Q: The target is a PadR family transcriptional regulator from the TACK group, with this sequence: MEESKALKRLKDKLTKENLWLYVIKELSERPMYAYQVKVSLREKYGINVATVTVYTVLYKMEREGLIVKVRSGDDKLYTPTERGLEQFKLGLDFIREVSEKLRGVS

The starting binder is a nanobody, with this sequence: EVQLVESGGGLVQPGGSLTLSCAASGFTFSKYAMAWYRQAPGKKRELVAAITITGGTGYMDSVKGRFTISRDNAKNSVYLQMNSLRAEDTAVYYCARPPSNPYEDISWGQGTLVTVSS

Folding the sequences together gives this model.
């Protein structure tokens, strides 16, 4: 059965347009370099994005204070901040609340 | 004032073990990732191990499987268990607190010397 445009748009909004959720999750399990983040997104979530997209997302997340660098020579190893973990939990809570409301059990 | 005080360094034979400890004060320990670095004579300081706020760990390749980083938030302490020590592990080991935001600097301890020699 073909996927509707509406369902595809929802999936894109929850994955490609909100990669920070997946990045925080992965970095909470271990610190990573940017290329490891790209690999993890593909292998664990089936999310394929360009390398430049991963670097752009990491840059934006750092500017927002969601992640920081742990220096490793000239390379950048990332780890989440307390703010990043807090925002992640709030994001998951929001997704759960929306799902519960839409199911409308009574 | 951020303070990081390392202990547990010393002289050990190849194949031996040591546990390094770092007592932290002057900040909310549980809100920060922590790390161990080392610096051998004539070499650049290098990251050895890091532990996230949630306890996730990462290691440099040469120590993976031999070293274990851990933290105890109740004691404001981070540890480095070093097993199967080799001559190339000889260095001054530094406890470090990575920044929590882009405008904060890394904080360093004073270092503790580990010598692996026959």
């Amino acid at each position: 059965m073909e996927e509707s445009k509406a369902l595809k748009r929802l999936k894109d909004k929850l994955t490609k347009e909100n990669l920070w959720l997946y990045v925080i999750k992965e970095l909470s399990e271990r610190p990573m370099y940017a290329y490891q983040v790209k690999v993890s997104l593909r292998e664990k979530y089936g999310i394929n994005v360009a390398t430049v997209t991963v670097y752009t997302v990491l840059y934006k997340m750092e500017r927002e204070g969601l992640i920081v660098k742990v220096r490793s020579g000239d390379d950048k190893l990332y780890t989440p901040t307390e703010r990043g973990l807090e925002q992640f939990k709030l994001g998951l809570d929001f997704i759960r609340e929306v799902s519960e409301k839409l199911r409308g059990v009574s | 004032e951020v303070q990081l005080v390392e202990s547990g360094g010393g002289l050990v034979q190849p194949g031996g073990s040591l546990t390094l400890s770092c007592a932290a004060s002057g900040f909310t320990f549980s809100k920060y990732a922590m790390a161990w670095y080392r610096q051998a004579p004539g070499k650049k300081r290098e990251l050895v191990a890091a532990i996230t706020i949630t306890g996730g760990t990462g290691y440099m390749d040469s120590v993976k499987g031999r070293f274990t980083i851990s933290r105890d938030n109740a004691k404001n302490s981070v540890y480095l268990q070093m097993n199967s020590l080799r001559a190339e592990d000889t260095a001054v080991y530094y406890c470090a607190r990575p920044p929590s935001n882009p405008y904060e600097d890394i904080s360093w301890g004073q270092g503790t010397l580990v010598t692996v020699s026959s």

What does the site look like?

A: It spans the target's stretch from Leu27 to Tyr33, helical Glu62 and Arg63, strands carrying Val68, Val70, Arg71, Leu77 and Thr79, and a patch formed by Thr81, Glu82 and Leu85. Every structure and outcome here is computed, with nothing measured in a lab. The starting nanobody has no reliably predicted position on the target. Residues are numbered sequentially along each chain, without an antibody numbering scheme.

Q: The first step swaps A33Y in CDR1 and P98V in CDR3. Is this variant predicted to lose affinity?

A: Yes, predicted affinity is lost, so the starting design stays. Neither version settles into a trustworthy pose, so contacts cannot explain the drop.

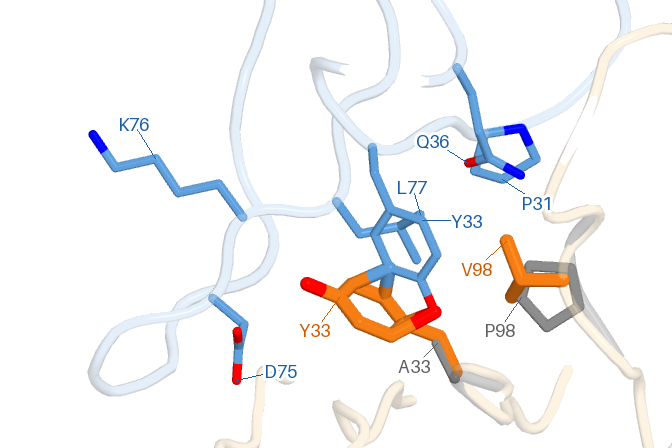
A33Y and P98V near target Pro31, Tyr33 and Leu77, with the old binder laid onto the new pose, old side chains in gray, new ones in orange and target residues in blue. Dashes in these pictures mark polar contacts in a single prediction; the text goes by what most predictions agree on, which may be fewer bonds.

Q: Would you class G58I, in CDR2, as enhancing, reducing or neutral for predicted affinity?

A: Neutral, and the swap is dropped. Isoleucine adds a branched hydrophobic side chain where there was none, but the binder's placement remains uncertain.

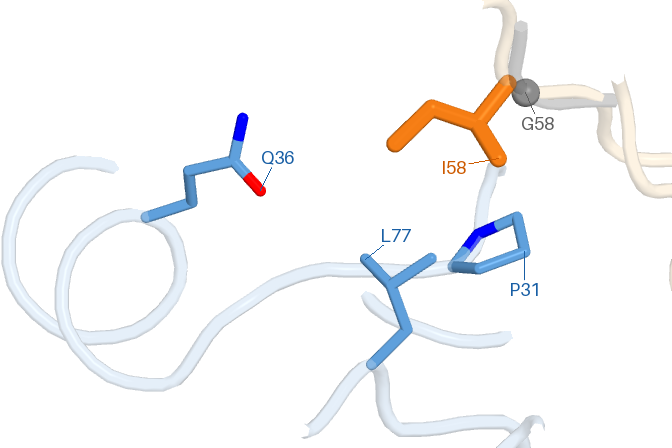
G58I with target Pro31, Gln36 and Leu77.

Q: Tell me if P102Q, in CDR3, compromises modelled binding.

A: It doesn't; it strengthens predicted binding and gives the best design so far. The binder now has a well-defined pose, with its Gln102 resting against target Glu62. Glutamine offers a long polar side chain, and removing proline frees the loop's backbone; either could be what helps.

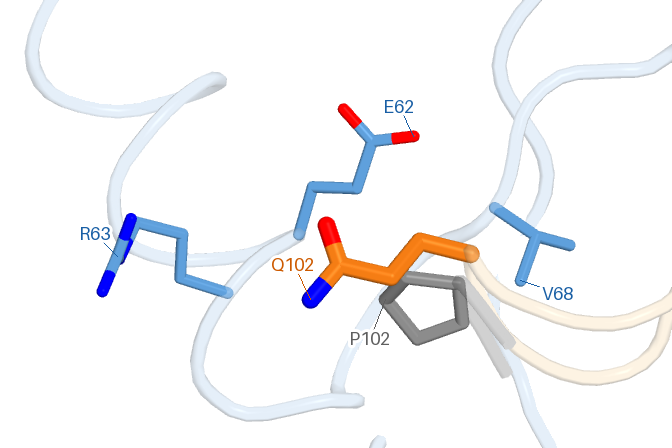
P102Q with target Glu62, Arg63 and Val68.

Q: Is the combination of I53H, T57V and Q102G a predicted gain, a loss or neutral?

A: A large predicted loss, so none is kept. Before the swaps, binder Ile53 lies against target Thr81, Glu82 and Leu85, binder Thr57 shares a backbone-to-backbone hydrogen bond with target Glu29, and binder Gln102 meets target Glu62. Afterwards no dependable pose remains, and with three contacts altered together, no single swap can be blamed.

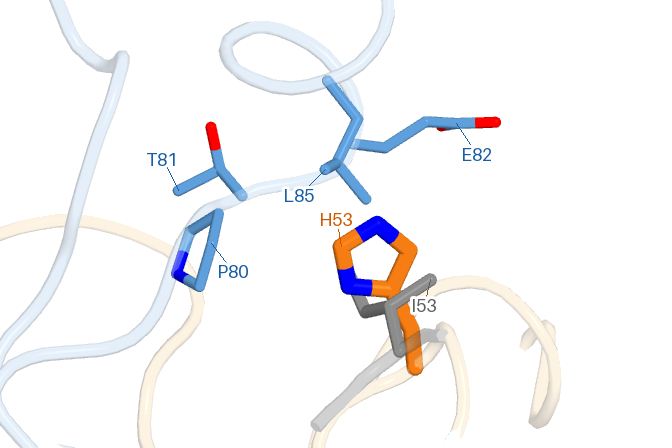
I53H, laid onto the earlier design's pose, with target Thr81, Glu82 and Leu85.

Q: Are K31R, I53L and S100Y together expected to make the binder stick better?

A: No, predicted binding stays roughly where it was, and they are left out. At binder position 31, arginine preserves lysine's salt bridge to target Glu82. At 53, leucine covers the same target residues as isoleucine. Binder Ser100 only grazes target Val68 and Thr81, whereas tyrosine presses against target Glu82 and hydrogen bonds to it, yet the set brings no net benefit.

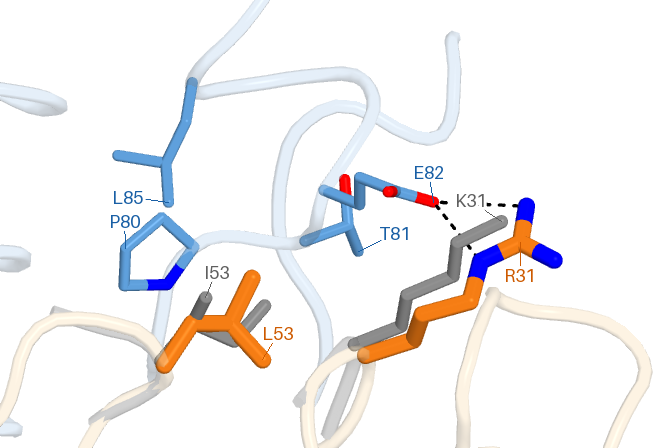
I53L and K31R with target Thr81, Glu82 and Leu85.

Q: Does the variant with G58Y and Q102M lose predicted affinity?

A: Yes, it does, and both swaps are discarded. Binder Gly58 hardly reaches target Pro31, while tyrosine lies against target Pro31, Tyr33 and Leu77 and hydrogen bonds to that Tyr33. Methionine at binder position 102 trades target Glu62 for Arg63.

Elsewhere, binder Tyr37 moves its hydrogen bond from the backbone of target Arg71 to that of Val70. Binder Thr52 loses its hydrogen bond to the backbone of target Ser28 and its contact with target Arg30. These shifts may outweigh the new packing, though either swap could cause them.

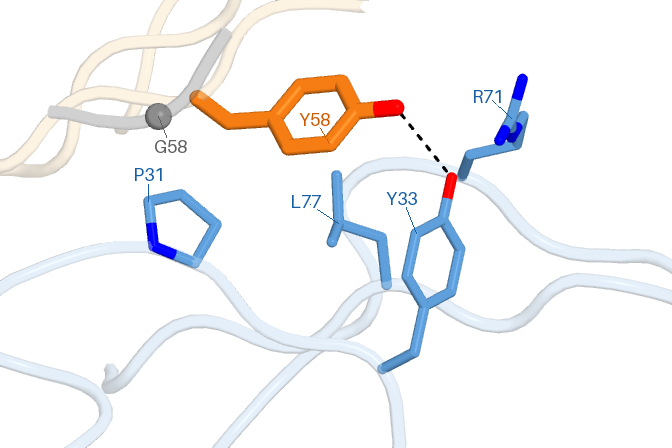
G58Y with target Pro31, Tyr33, Arg71 and Leu77.

Q: How do the predictions classify G58F with I106E: affinity-enhancing, affinity-reducing or neutral?

A: Affinity-enhancing in the model, and both join the best design so far. Binder Phe58 covers target Pro31, Tyr33 and Leu77, a largely hydrophobic patch that glycine left almost untouched. Binder Ile106 has no consistent partner, but glutamate there forms a salt bridge with target Arg71. Both make chemical sense, and their contributions cannot be separated.

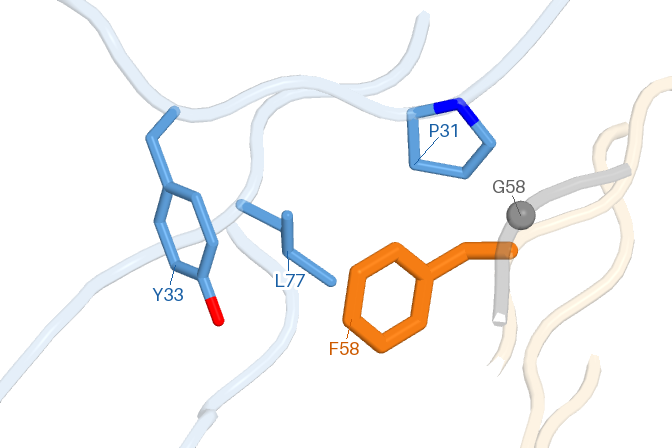
G58F with target Pro31, Tyr33 and Leu77.

Q: Tell me whether P98I is expected to compromise binding.

A: It isn't; predicted binding strengthens, and the swap is carried forward. Both proline and isoleucine at this CDR3 position sit against target Val70, so the contacts alone do not explain the gain. Isoleucine may fit the valine more snugly or let the loop sit more comfortably.

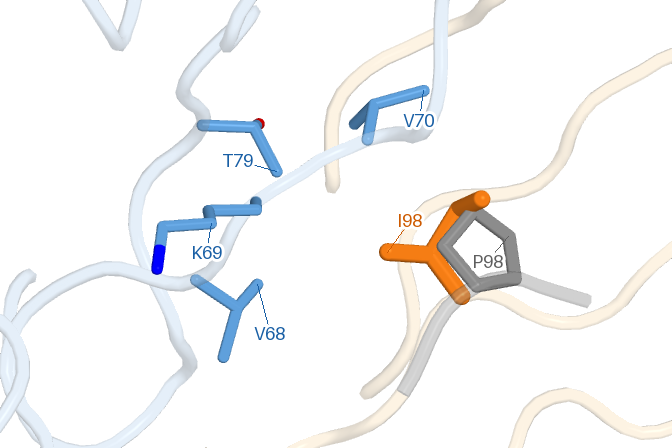
P98I with target Val68, Val70 and Thr79.

Q: Label the step with N101V and E106D as a gain, a loss or neutral for computed binding.

A: A computed loss, so neither stays. Binder residue 101 skims target Val68 as either asparagine or valine, and binder Asp106 retains the salt bridge to target Arg71. The contacts show no clear cause. Aspartate's shorter reach might make a poorer bridge, but the valine could equally be responsible.

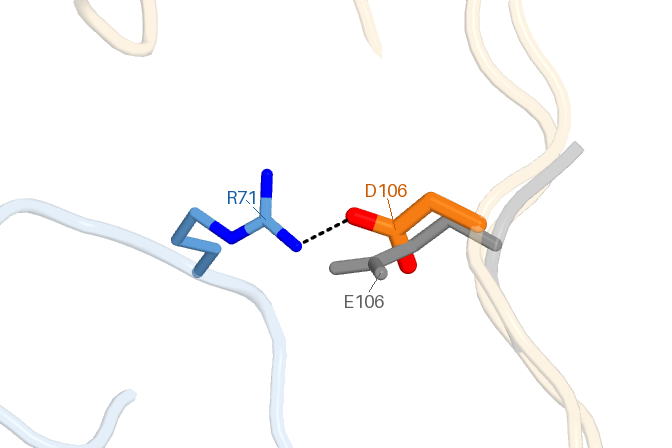
E106D with target Arg71.

Q: Do I53D, T54L and S100N make the modelled binder hold on better?

A: No, they make predicted binding far worse and are set aside. Beforehand, binder Ile53 covers its patch, binder Thr54 hydrogen bonds to the backbone of target Ser28 and touches target Leu85, and binder Ser100 makes only faint contact. The variant cannot be placed with confidence. A negative charge beside target Glu82 and hydrophobic Leu85 is a plausible cause, though this step does not isolate it.

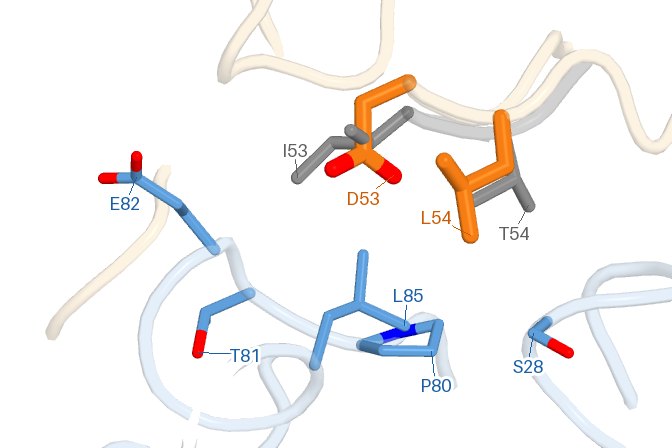
I53D and T54L, laid onto the earlier design's pose, with target Ser28, Glu82 and Leu85.

Q: Is affinity predicted to fall with T54P, P99G and N101S?

A: No, predicted affinity rises, and all three enter the best design so far. Binder Pro54 rests on target Ser28, giving up threonine's hydrogen bond there and its contact with target Leu85. Binder positions 99 and 101 only brush target Val68, before and after. The contacts do not account for the gain, which might come from a stiffer CDR2 or a more flexible CDR3.

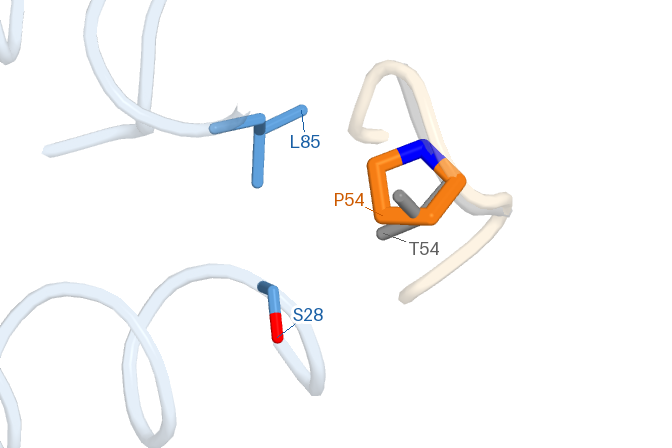
T54P with target Ser28 and Leu85.

Q: Classify A50L with I98Y by expected affinity: enhancing, reducing or neutral?

A: Strongly affinity-reducing in the prediction, so the pair is dropped. Binder Leu50 presses on target Pro31 and Val70, which alanine only grazed, and binder Tyr98 meets target Val70 as isoleucine did. Three other contacts disappear: binder Leu47 with target Val70, binder Thr52 with target Arg30, and binder Phe58 with target Tyr33. Added bulk around the valine may unsettle the fit.

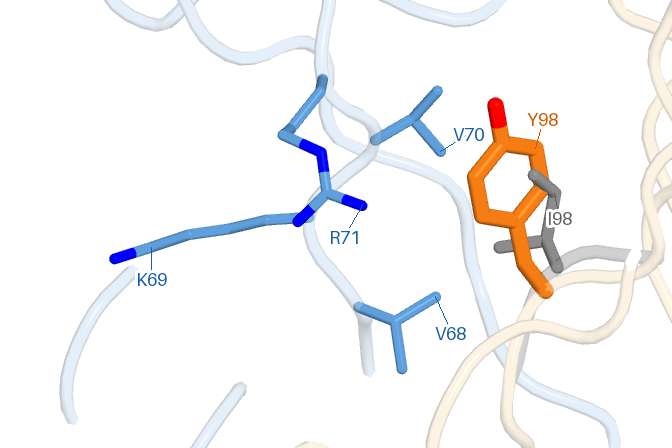
I98Y with target Val68, Lys69, Val70 and Arg71.

Q: Do K31V, I98W and S101Y compromise predicted binding?

A: Yes, severely, and none is retained. The model no longer finds a reliable pose. Valine cannot replace the salt bridge from binder Lys31 to target Glu82, tryptophan is much larger than the isoleucine against target Val70, and tyrosine adds bulk where serine skimmed target Val68. Any of these could contribute.

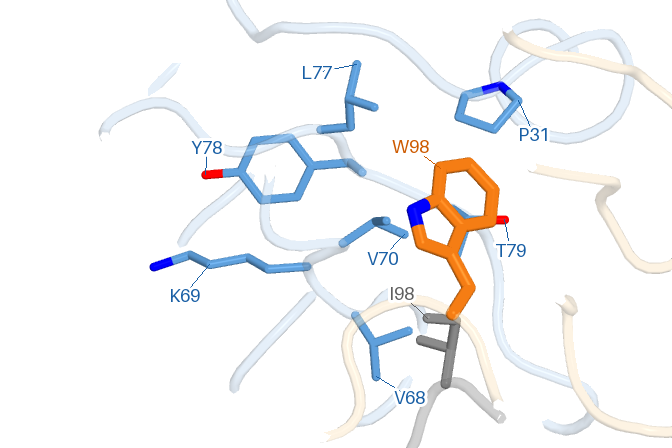
I98W, laid onto the earlier design's pose, with target Val68, Val70, Leu77 and Thr79.

Q: Does P54Y count as a gain, a loss or neutral in the model?

A: A large predicted loss, so proline stays. Binder Tyr54 leans on target Leu85 instead of Ser28, and binder Glu106 loses its packing against target Arg71. Since proline and the earlier threonine both occur in well-defined complexes, the aromatic ring may simply be too big here.

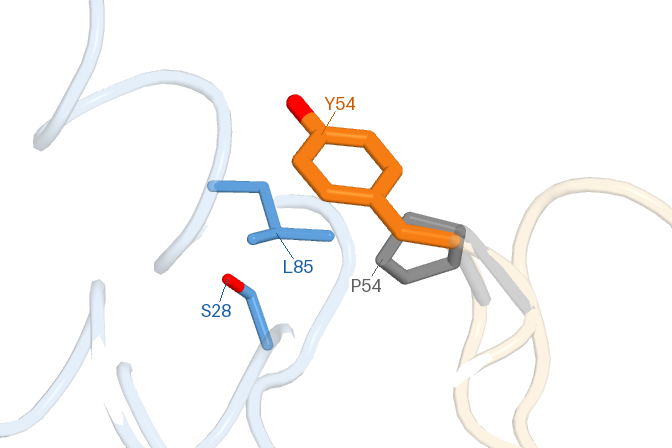
P54Y with target Ser28 and Leu85.

Q: Should A33G make the binder stick better, going by the predictions?

A: No, it makes predicted binding worse, and alanine is kept. Binder Ala33 lightly touches target Thr79, while glycine has no lasting contact, although binder Ile98 now reaches that threonine. The methyl group may fill a small space or steady the CDR1 backbone.

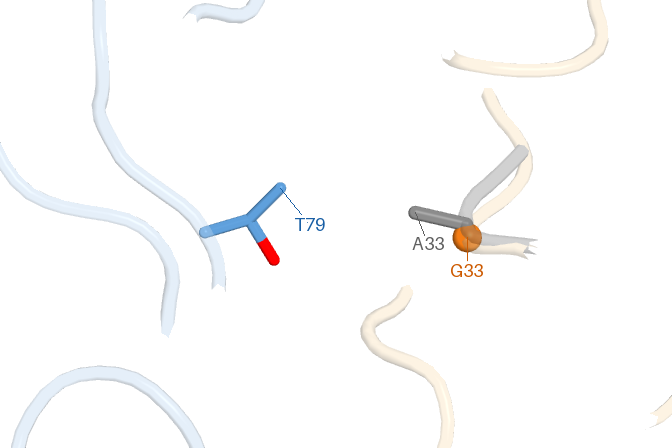
A33G with target Thr79.

Q: Does A50L on its own lose modelled affinity?

A: No, modelled affinity is preserved, but with no improvement the best design so far keeps alanine. Leucine again turns faint contacts with target Pro31 and Val70 into firm ones, and binder Leu47, Thr52 and Phe58 lose the same contacts as before. That looks like an even trade, which points to I98Y, alone or combined with the leucine, as the source of the earlier pair's large loss.

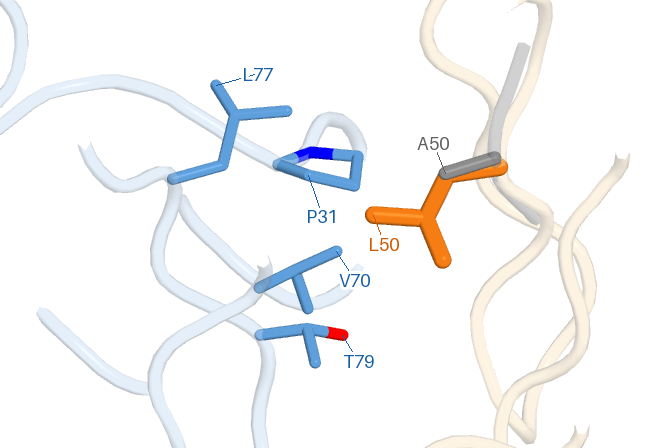
A50L with target Pro31, Val70, Leu77 and Thr79.

Q: Is G56D predicted to be affinity-enhancing, affinity-reducing or neutral?

A: Sharply affinity-reducing in the model, so it is rejected. Binder Gly56 skims the target from Ser28 through Pro31, and with aspartate the pose becomes uncertain. There may be too little room for a side chain, and repulsion from target Glu29 could add to the cost.

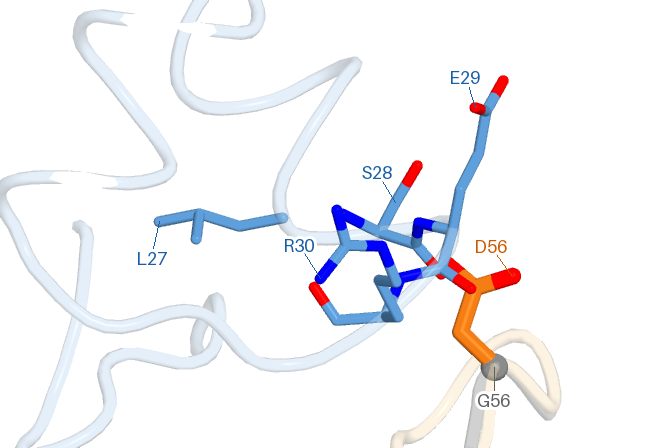
G56D, laid onto the earlier design's pose, with target Ser28, Glu29 and Arg30.

Q: Tell me if G56V, an uncharged swap there, compromises computed binding.

A: Yes, computed binding is badly compromised, and glycine remains. Binder Val56 makes closer contact with target Glu29 and Arg30, but its neighbours suffer. Binder Thr52 loses its hydrogen bond to the backbone of target Ser28 and its packing on target Arg30, and binder Pro54 no longer rests on that serine. Charge alone therefore cannot explain both results; the loop probably needs glycine's small size or backbone freedom.

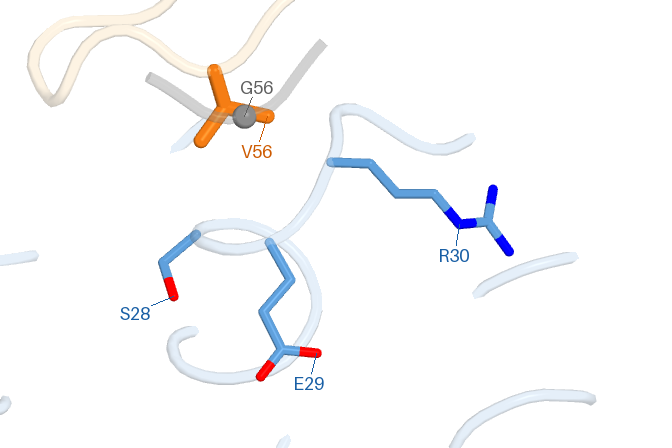
G56V with target Ser28, Glu29 and Arg30.

Q: Does I53A improve the binder's predicted grip?

A: No, predicted binding becomes much worse, so isoleucine stays. Binder Ile53 spans target Thr81, Glu82 and Leu85, whereas alanine scarcely reaches the leucine. Binder Pro54 picks up contact with target Leu85, apparently too little to compensate. This single swap suggests that the patch needs a sizeable side chain to cover it.

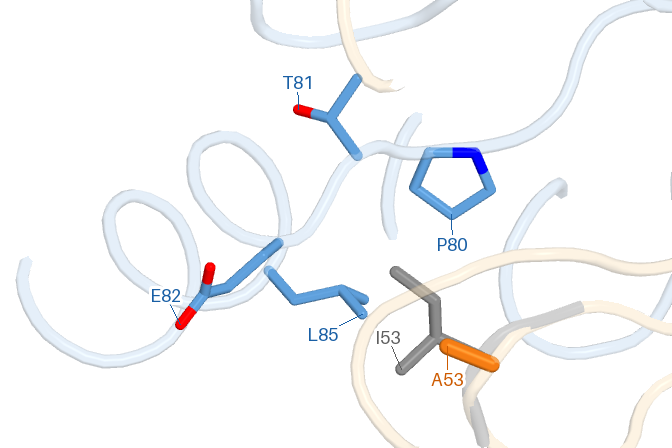
I53A with target Thr81, Glu82 and Leu85.

Q: Which design comes out best overall?

A: The one carrying T54P, G58F, P98I, P99G, N101S, P102Q and I106E. It is predicted to bind far better than the start, with a confidently modelled interface.

Its sequence is: EVQLVESGGGLVQPGGSLTLSCAASGFTFSKYAMAWYRQAPGKKRELVAAITIPGGTFYMDSVKGRFTISRDNAKNSVYLQMNSLRAEDTAVYYCARIGSSQYEDESWGQGTLVTVSS

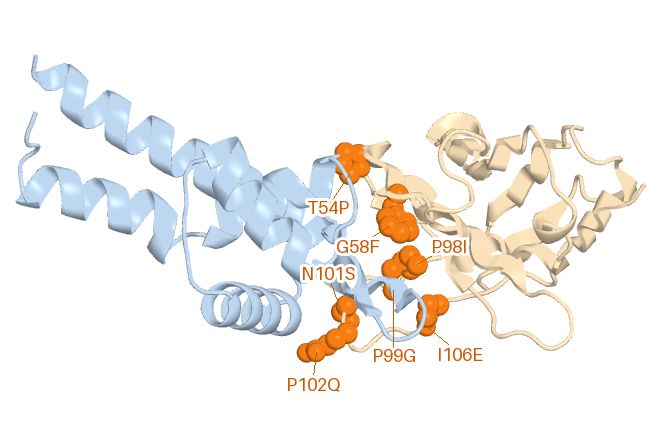
The whole final complex, with the target in pale blue, the binder in pale orange and the side chains that differ from the start as orange spheres.

Q: What does this target want from a binder?

A: The predictions favor well-sized hydrophobic side chains at three places: binder Ile53 across target Thr81, Glu82 and Leu85, binder Phe58 over target Pro31, Tyr33 and Leu77, and binder Ile98 on target Val70, which the binder's framework Leu47 also touches. Leucine appears tolerable at 53, although it is only seen alongside other swaps.

Around these, the favored design pairs opposite charges, binder Lys31 with target Glu82 and binder Glu106 with target Arg71. Binder Tyr37 and Thr52 hydrogen bond to the target backbone at Arg71 and Ser28 respectively, and binder Gln102 lies against target Glu62. Compact residues are preferred at binder Ala33, Pro54 and especially Gly56.

The predictions argue against adding a side chain at binder position 56, placing tyrosine at 54, or trimming 53 to alanine or 33 to glycine. Large aromatics at 98 and polar or charged residues at 53 also look unfavorable, though that evidence comes from combined swaps. Extra contact at one position is no guarantee of better predicted binding, particularly when it costs neighbouring residues theirs.